The starting design was a 92-residue minibinder that laid its second and third helices against a largely helical face of its target, a STAS domain-containing protein from Streptomyces. The structures and outcomes described here are all computational predictions, and none has been measured experimentally.

Target sequence: MRVSGDLDMHHADEVRSALLGAIAGAPPATEVIIDLTYSSFCDSSGLNALLTARQWAMESGHPLRLGAPSHQMLRLMEITDTVGLFAIGPVPQDREPEV

Starting binder: PEELEKMSREELLELIEKKLREQKKFFKEIREGGKGSASLEDWERLIGKNDEIHIVLTTFLRKFSKEPDSQEVYEKTLRRAFKPILEFLRRN

Folding the sequences together gives this model.
């Protein structure tokens, strides 16, 4: 699932709801990837939305991974000591419709 | 919101400390009442306490961002606000 725009207190509720919907709609036991490529700013409300999605994915049995967090997002996670809670990895590219 | 805009730097700092103490007290109540499992309701309430702190902190930075100590207050407050959240998650 791709996040566009800022992860801040003005958008956090929207992003949280979209993330929870994506997790609920994912096929059982599939990995959910939060694509942050187009999101450059995050505040503590945005981080709380990511942590809430993490808790829901765990409860639902879905592995969860962050893709392409910005340097600012990584700095926030370092300040809050939350970086270890997330799996961070590559964003899948749109390559093949079948495989 | 409007009341936060009227508050002095000193009043906002005191409110931040008050909110941090309320969050710590609430986390202690969850810890002592827990049976080794955390509810999503407890998580939502803990996050709500964190968001209250963030609202006050954002107002503080908006009003006093040019003062050199403000960034240090911001970072210290963030660490303190997320400490109970980390402990809650590690108990799972």
């Amino acid at each position: 699932m791709r996040v566009s725009g800022d992860l801040d207190m003005h958008h956090a509720d929207e992003v949280r709801s979209a993330l929870l919907g994506a997790i609920a709609g994912a096929p059982p036991a599939t990995e959910v990837i939060i694509d942050l490529t187009y999101s450059s700013f995050c505040d503590s409300s945005g981080l709380n939305a990511l942590l809430t999605a993490r808790q829901w994915a765990m409860e639902s049995g879905h592995p969860l991974r962050l893709g392409a967090p910005s340097h600012q997002m990584l700095r926030l996670m370092e300040i809050t000591d939350t970086v270890g809670l997330f799996a961070i990895g590559p964003v899948p590219q749109d390559r093949e419709p079948e495989v | 919101p409007e009341e936060l805009e009227k508050m002095s730097r000193e009043e906002l700092l005191e409110l931040i400390e008050k909110k941090l103490r309320e969050q710590k007290k609430f986390f202690k109540e969850i810890r002592e009442g827990g049976k080794g499992s955390a509810s999503l309701e407890d998580w939502e309430r803990l996050i709500g306490k964190n968001d209250e702190i963030h609202i006050v902190l954002t107002t503080f930075l908006r009003k006093f961002s040019k003062e050199p100590d403000s960034q240090e207050v911001y970072e210290k407050t963030l660490r303190r606000a997320f400490k109970p959240i980390l402990e809650f998650l590690r108990r799972n």

From helix 2, binder Trp43 rested on the target's Leu51, Thr52 and Gln55, while Asp51 and His54 hydrogen-bonded to a polar patch around the target's Asp43, Ser44 and Asn48. From helix 3, Leu78 and Phe82 covered a more hydrophobic surface that included the target's Leu47, Leu51 and Ile79. Each design below was made from, and compared with, the best so far, called the parent sequence.

## Design 1

The binder's replacements were Trp43 to Phe, His54 to Ser and Leu86 to Val. Trp43 had hydrogen-bonded to target Thr52, His54 to Asp43 and Ser44, and Leu86 had leaned on Asp81, Thr82 and Leu85. The modelled interaction got stronger, and this became the parent sequence. Phe43 kept the packing without the hydrogen bond, Ser54 still bonded to target Ser44, and Val86 only grazed the surface. Binder Asn50 and Thr58 gained contacts, so smaller side chains may have let helix 2 settle, though no replacement can be credited alone.

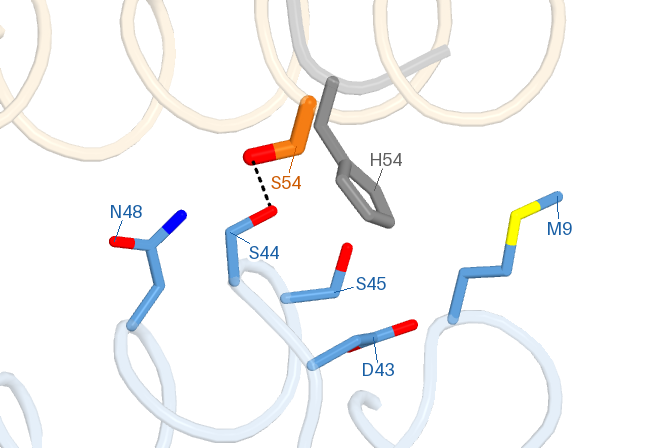
His54 to Ser near target Asp43, Ser44 and Asn48, with the old side chain gray, the new one orange and target residues blue. Only one of the repeated predictions is pictured each time, with dashes for its possible hydrogen bonds; some don't hold up in repeat predictions, and the text doesn't count them.

## Design 2

Binder Glu44, hydrogen-bonded to target Trp56, became Met; Glu75, against target Ile79, became Arg; and Asn92, brushing target Met58, became Gly. Predicted binding was essentially unchanged, and the parent sequence stayed. Met44 lay on target Thr52, the new arginine still touched Ile79, and Gly92 made no lasting contact.

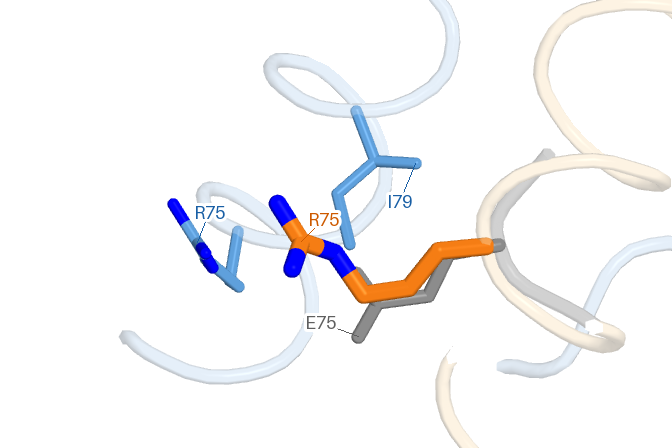
Binder Glu75 to Arg, with target Arg75 and Ile79.

## Design 3

Next came Thr58 to Ile, over the target's loop residue Met9, and Leu89 to Ile, against its Gln55 and Leu85. The calculation favored the pair, and both were kept. Ile89 had the same partners, while Ile58 also reached target Asp43. Exchanging a hydroxyl for more hydrocarbon plausibly suited the methionine, although the replacements were not tested separately.

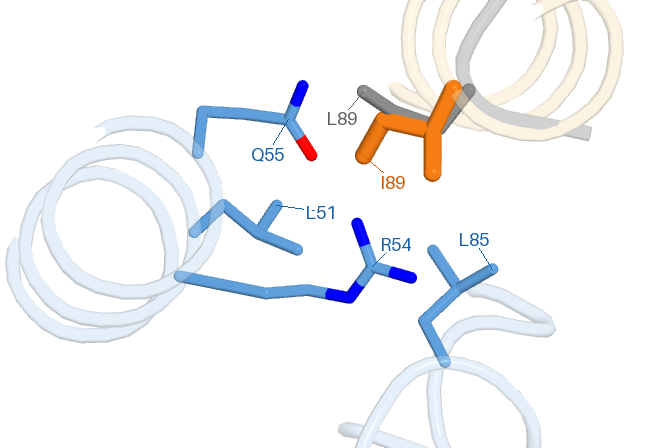
Leu89 to Ile, with target Leu51, Gln55 and Leu85.

## Design 4

This design combined Glu2 to Lys, at a position without steady target contact, and Asp51 to Glu, where the aspartate had hydrogen-bonded to target Asn48. It was predicted to bind more tightly and became the parent sequence. Glu51 bonded to both Ser45 and Asn48 of the target, while Lys2 stayed clear. The longer reach of glutamate is the likelier explanation.

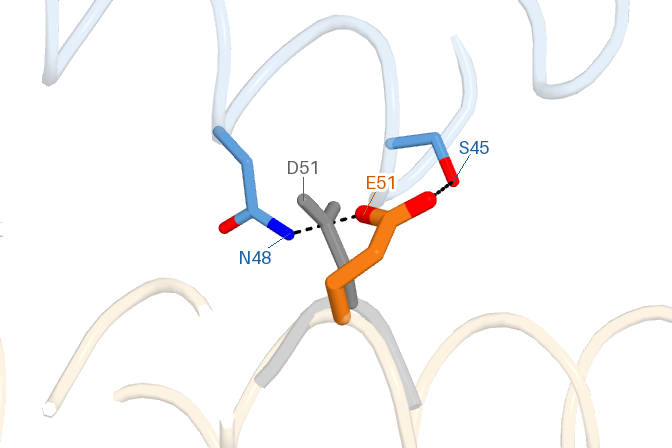
Asp51 to Glu, with target Ser45 and Asn48.

## Design 5

Binder Ile47, which sat on target Asn48, became Leu, and Glu51, which bridged Ser45 and Asn48, became Asn. The modelled interaction weakened. Leu47 added contact with target Thr52, but Phe43 lost it, and Asn51 bonded only to Ser45. A shorter, neutral side chain perhaps could not span the patch.

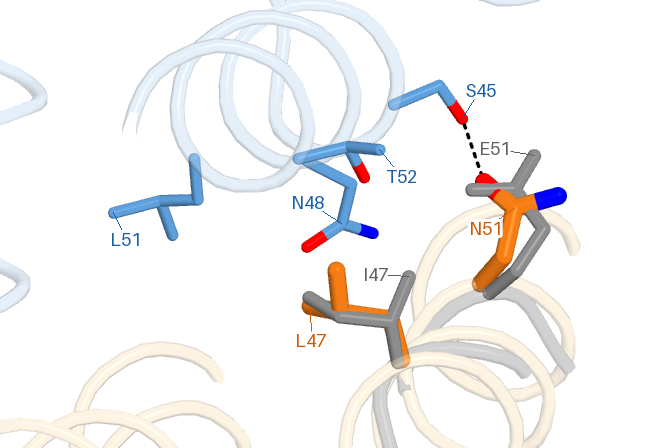
Ile47 to Leu and Glu51 to Asn, with target Ser45, Asn48 and Thr52.

## Design 6

In helix 3, Leu78 to Pro was paired with Arg90 to Pro. The leucine had rested on target Leu76 and Ile79, and the arginine had formed a salt bridge with Asp81. The calculation strongly disfavored this design and found no reliable binding orientation. Proline lacks the backbone NH that a helix needs, so distortion probably compounded the loss of both side chains.

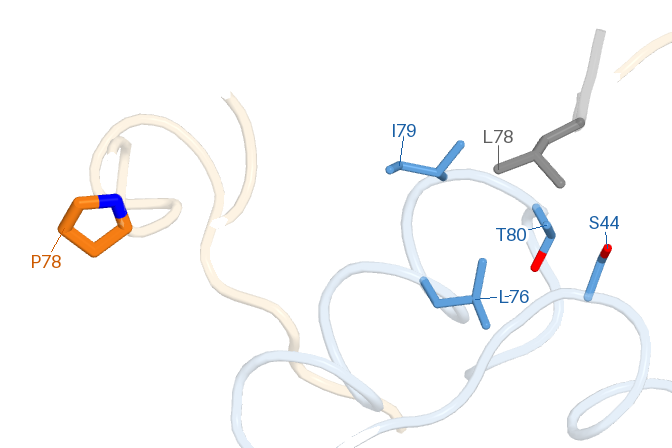
Leu78 to Pro, superimposed on the earlier design's pose, with target Leu76, Ile79 and Thr80.

## Design 7

Ser54 to Gly removed a hydroxyl bonded to target Ser44. Predicted binding hardly moved, and the serine was retained. Gly54 only skimmed Ser44, while binder Arg79 gained hydrogen bonds to the target backbone at Glu78 and Ile79. The serine's bond was apparently dispensable, or its loss was offset.

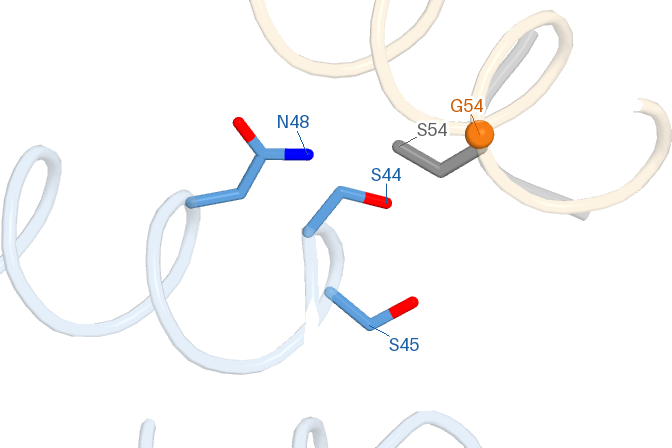
Ser54 to Gly, with target Ser44, Ser45 and Asn48.

## Design 8

The replacements were Phe43 to Gln, Glu44 to Asp and Glu75 to Leu. Phe43 had covered target Leu51, Thr52 and Gln55; Glu44 had bonded to Trp56; and Glu75 had paired with the target's Arg75. Together they were predicted to weaken binding. Gln43 held only target Gln55, Asp44 fell out of contact, and Leu75 touched Ile79 without the salt bridge. Any of these losses could have contributed.

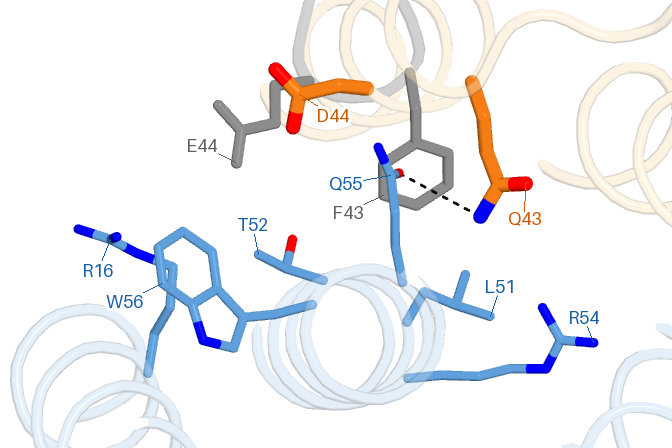
Phe43 to Gln and Glu44 to Asp, with target Leu51, Thr52, Gln55 and Trp56.

## Design 9

Binder Ile55, on target Met9, became Val, and Leu78, on Leu76 and Ile79, became Pro. The modelled interaction got weaker. Val55 still reached Met9, but Pro78 made only glancing contact with target Ser44 and Thr80, and binder Ser54 lost its bond to Ser44. The proline was again the likelier cause.

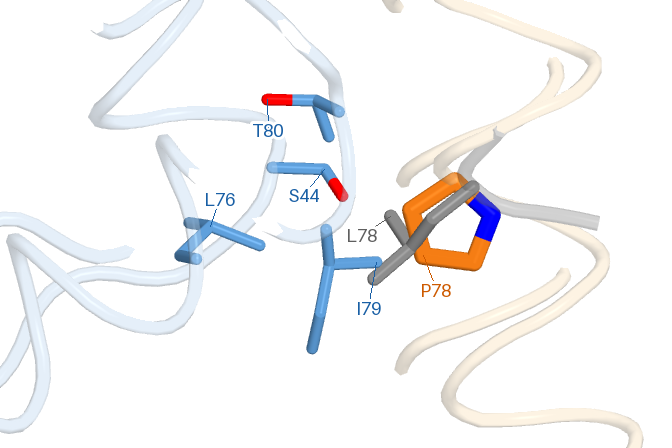
Leu78 to Pro, with target Ser44, Leu76, Ile79 and Thr80.

## Design 10

Here Leu78 to Asn, again over target Leu76 and Ile79, accompanied Val86 to Leu, where the valine had scarcely met the target. Predicted binding weakened sharply. Leu86 regained its original contacts, but Asn78 touched only target Thr80. An amide probably made poor cover for the hydrophobic patch, though the restored leucine may share responsibility.

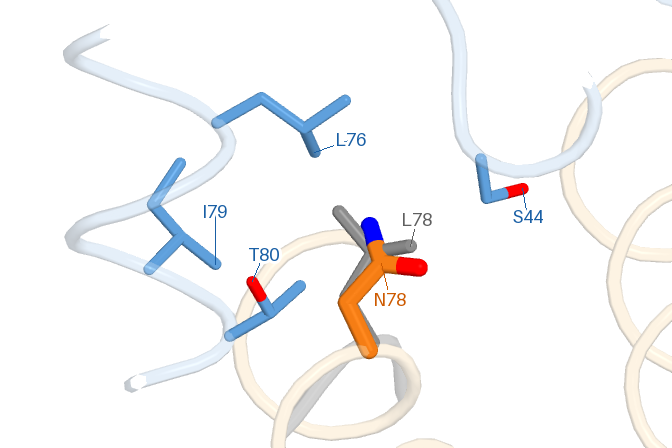
Leu78 to Asn, with target Leu76, Ile79 and Thr80.

## Design 11

Glu44 to Asp, on its own, shortened the binder side chain bonded to target Trp56. The calculation had no clear preference, so the parent sequence stood. Asp44 left Trp56 and only brushed Thr52, suggesting that this bond mattered little and was not the main loss in design 8.

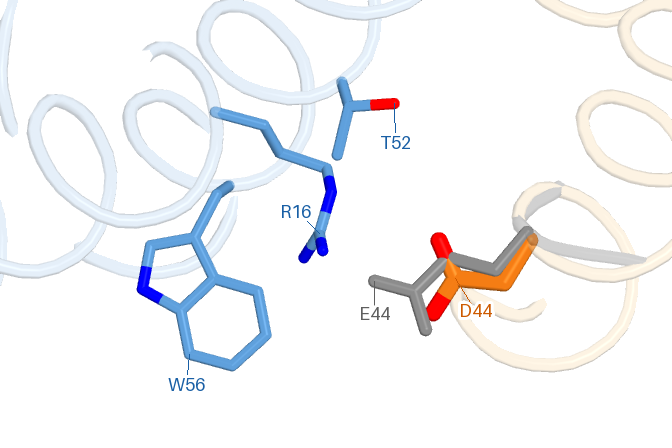
Glu44 to Asp, with target Arg16, Thr52 and Trp56.

## Design 12

Binder Arg79, lying against the target's Ile79, was replaced by Lys. The modelled interaction stayed about level, and the arginine remained. Lysine made the same contact, presumably because either long aliphatic stem could supply it.

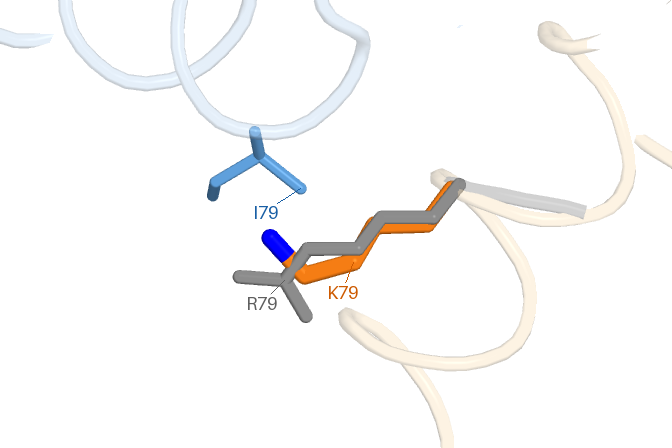
Binder Arg79 to Lys, with target Ile79.

## Design 13

Asn92 to Gln lengthened the binder's last residue, which had no persistent contact in the parent sequence. This was predicted to strengthen binding and was carried forward. Gln92 hydrogen-bonded to target Gln55, the extra methylene probably bringing the amides within reach.

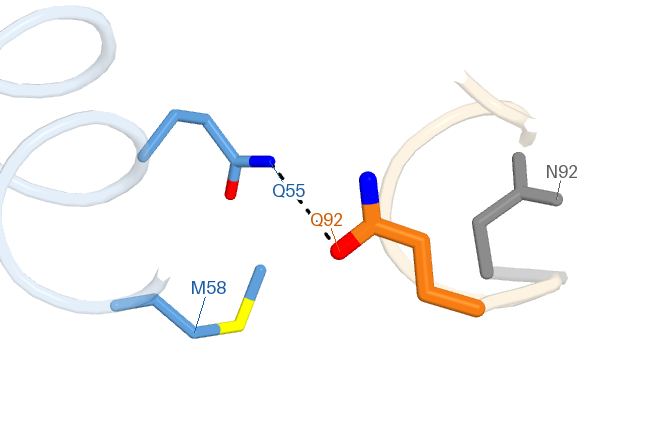
Asn92 to Gln, with target Gln55 and Met58.

## Design 14

Asn50 to Gln and Arg90 to Phe altered the binder's partners for target Asn48 and Asp81, respectively. The design was predicted to bind much more weakly. Gln50 kept the hydrogen bond but not the packing, and Phe90 traded the salt bridge for contact with target Leu85. Binder Ser54 and Ile55 also lost contacts, so both the missing charge pair and a disturbed helix 2 may have counted.

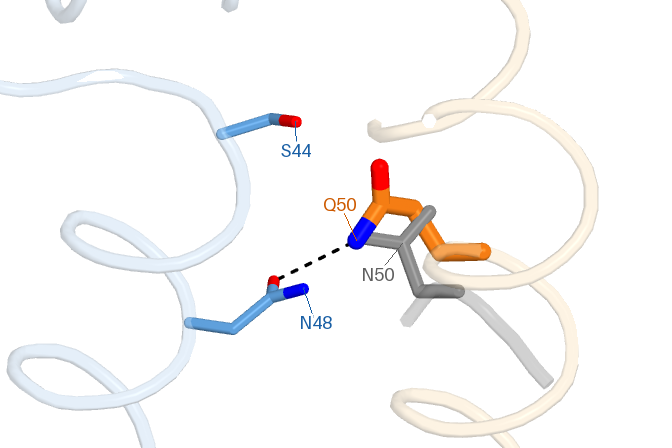
Asn50 to Gln, with target Ser44 and Asn48.

## Design 15

Asn50 to Asp put a charge on a binder residue that nestled against and hydrogen-bonded to target Asn48. The calculation disfavored it. Asp50 kept the bond but lost the packing, Ser54 no longer bonded to Asn48, and Leu78 lost some of its contacts. A carboxylate beside binder Glu51 may have unsettled this polar network.

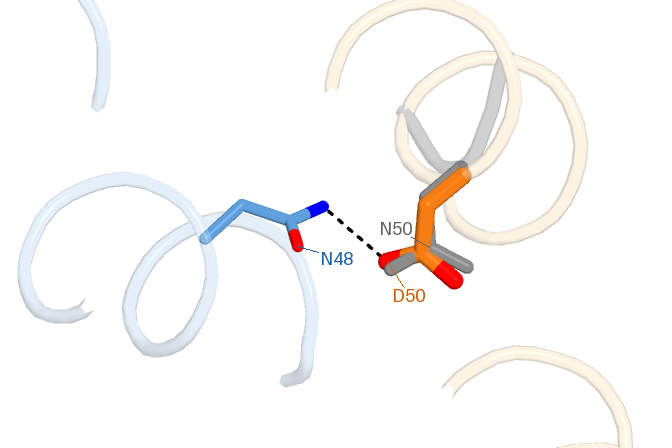
Asn50 to Asp, with target Asn48.

## Design 16

Binder Gln92, bonded to target Gln55, became Arg. Predicted binding weakened. Arg92 moved to target Met58 and formed a salt bridge with Glu59, while binder Ser54 lost its bond to Asn48. An exposed charge pair was perhaps worth less than the bonds given up.

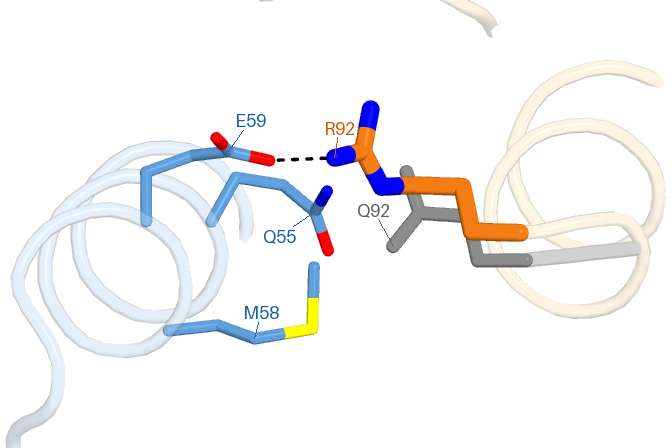
Gln92 to Arg, with target Gln55, Met58 and Glu59.

## Design 17

Phe43 to Gln, now alone, replaced the ring that covered target Leu51, Thr52 and Gln55. The modelled interaction got far weaker. Gln43 hydrogen-bonded to Gln55 but left Leu51 and Thr52, and binder Leu40, Asn50 and Ile89 all lost contacts, suggesting that the ring anchored its surroundings. The contacts do not explain why design 8, with the same replacement, suffered less.

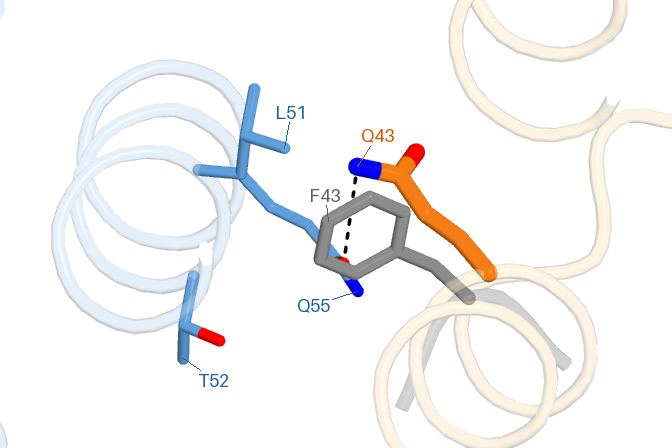
Phe43 to Gln, with target Leu51, Thr52 and Gln55.

## What the predictions favored

The best overall was design 13, which had a confidently modelled interface and was predicted to bind far more tightly than the start. It carried Lys2, Phe43, Glu51, Ser54, Ile58, Val86, Ile89 and Gln92.

Final binder: PKELEKMSREELLELIEKKLREQKKFFKEIREGGKGSASLEDFERLIGKNEEISIVLITFLRKFSKEPDSQEVYEKTLRRAFKPIVEFIRRQ

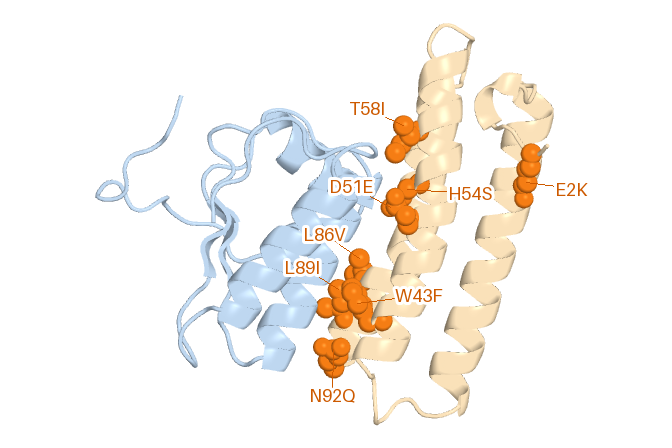
The final complex, with the target pale blue, the binder pale orange and side chains that differ from the start as orange spheres.

The predictions favored hydrophobic cover from both helices: an aromatic ring at binder position 43 over target Leu51 and Thr52, leucine at 78 over Leu76 and Ile79, and isoleucines at 58 and 89 against Met9 and Leu85. Binder Phe82 was central throughout but never varied.

At the polar sites, reach and charge appeared to matter. The favored design offered neutral Asn50 to target Asn48, the longer Glu51 to Ser45 and Asn48, Arg90 to Asp81, and Gln92 to Gln55. Binder positions 44, 54 and 79 tolerated the alternatives tried. The calculations argued against prolines in helix 3, polar side chains at 43 or 78, and new charges at 50 or 92, even where the replacement made a hydrogen bond or salt bridge of its own.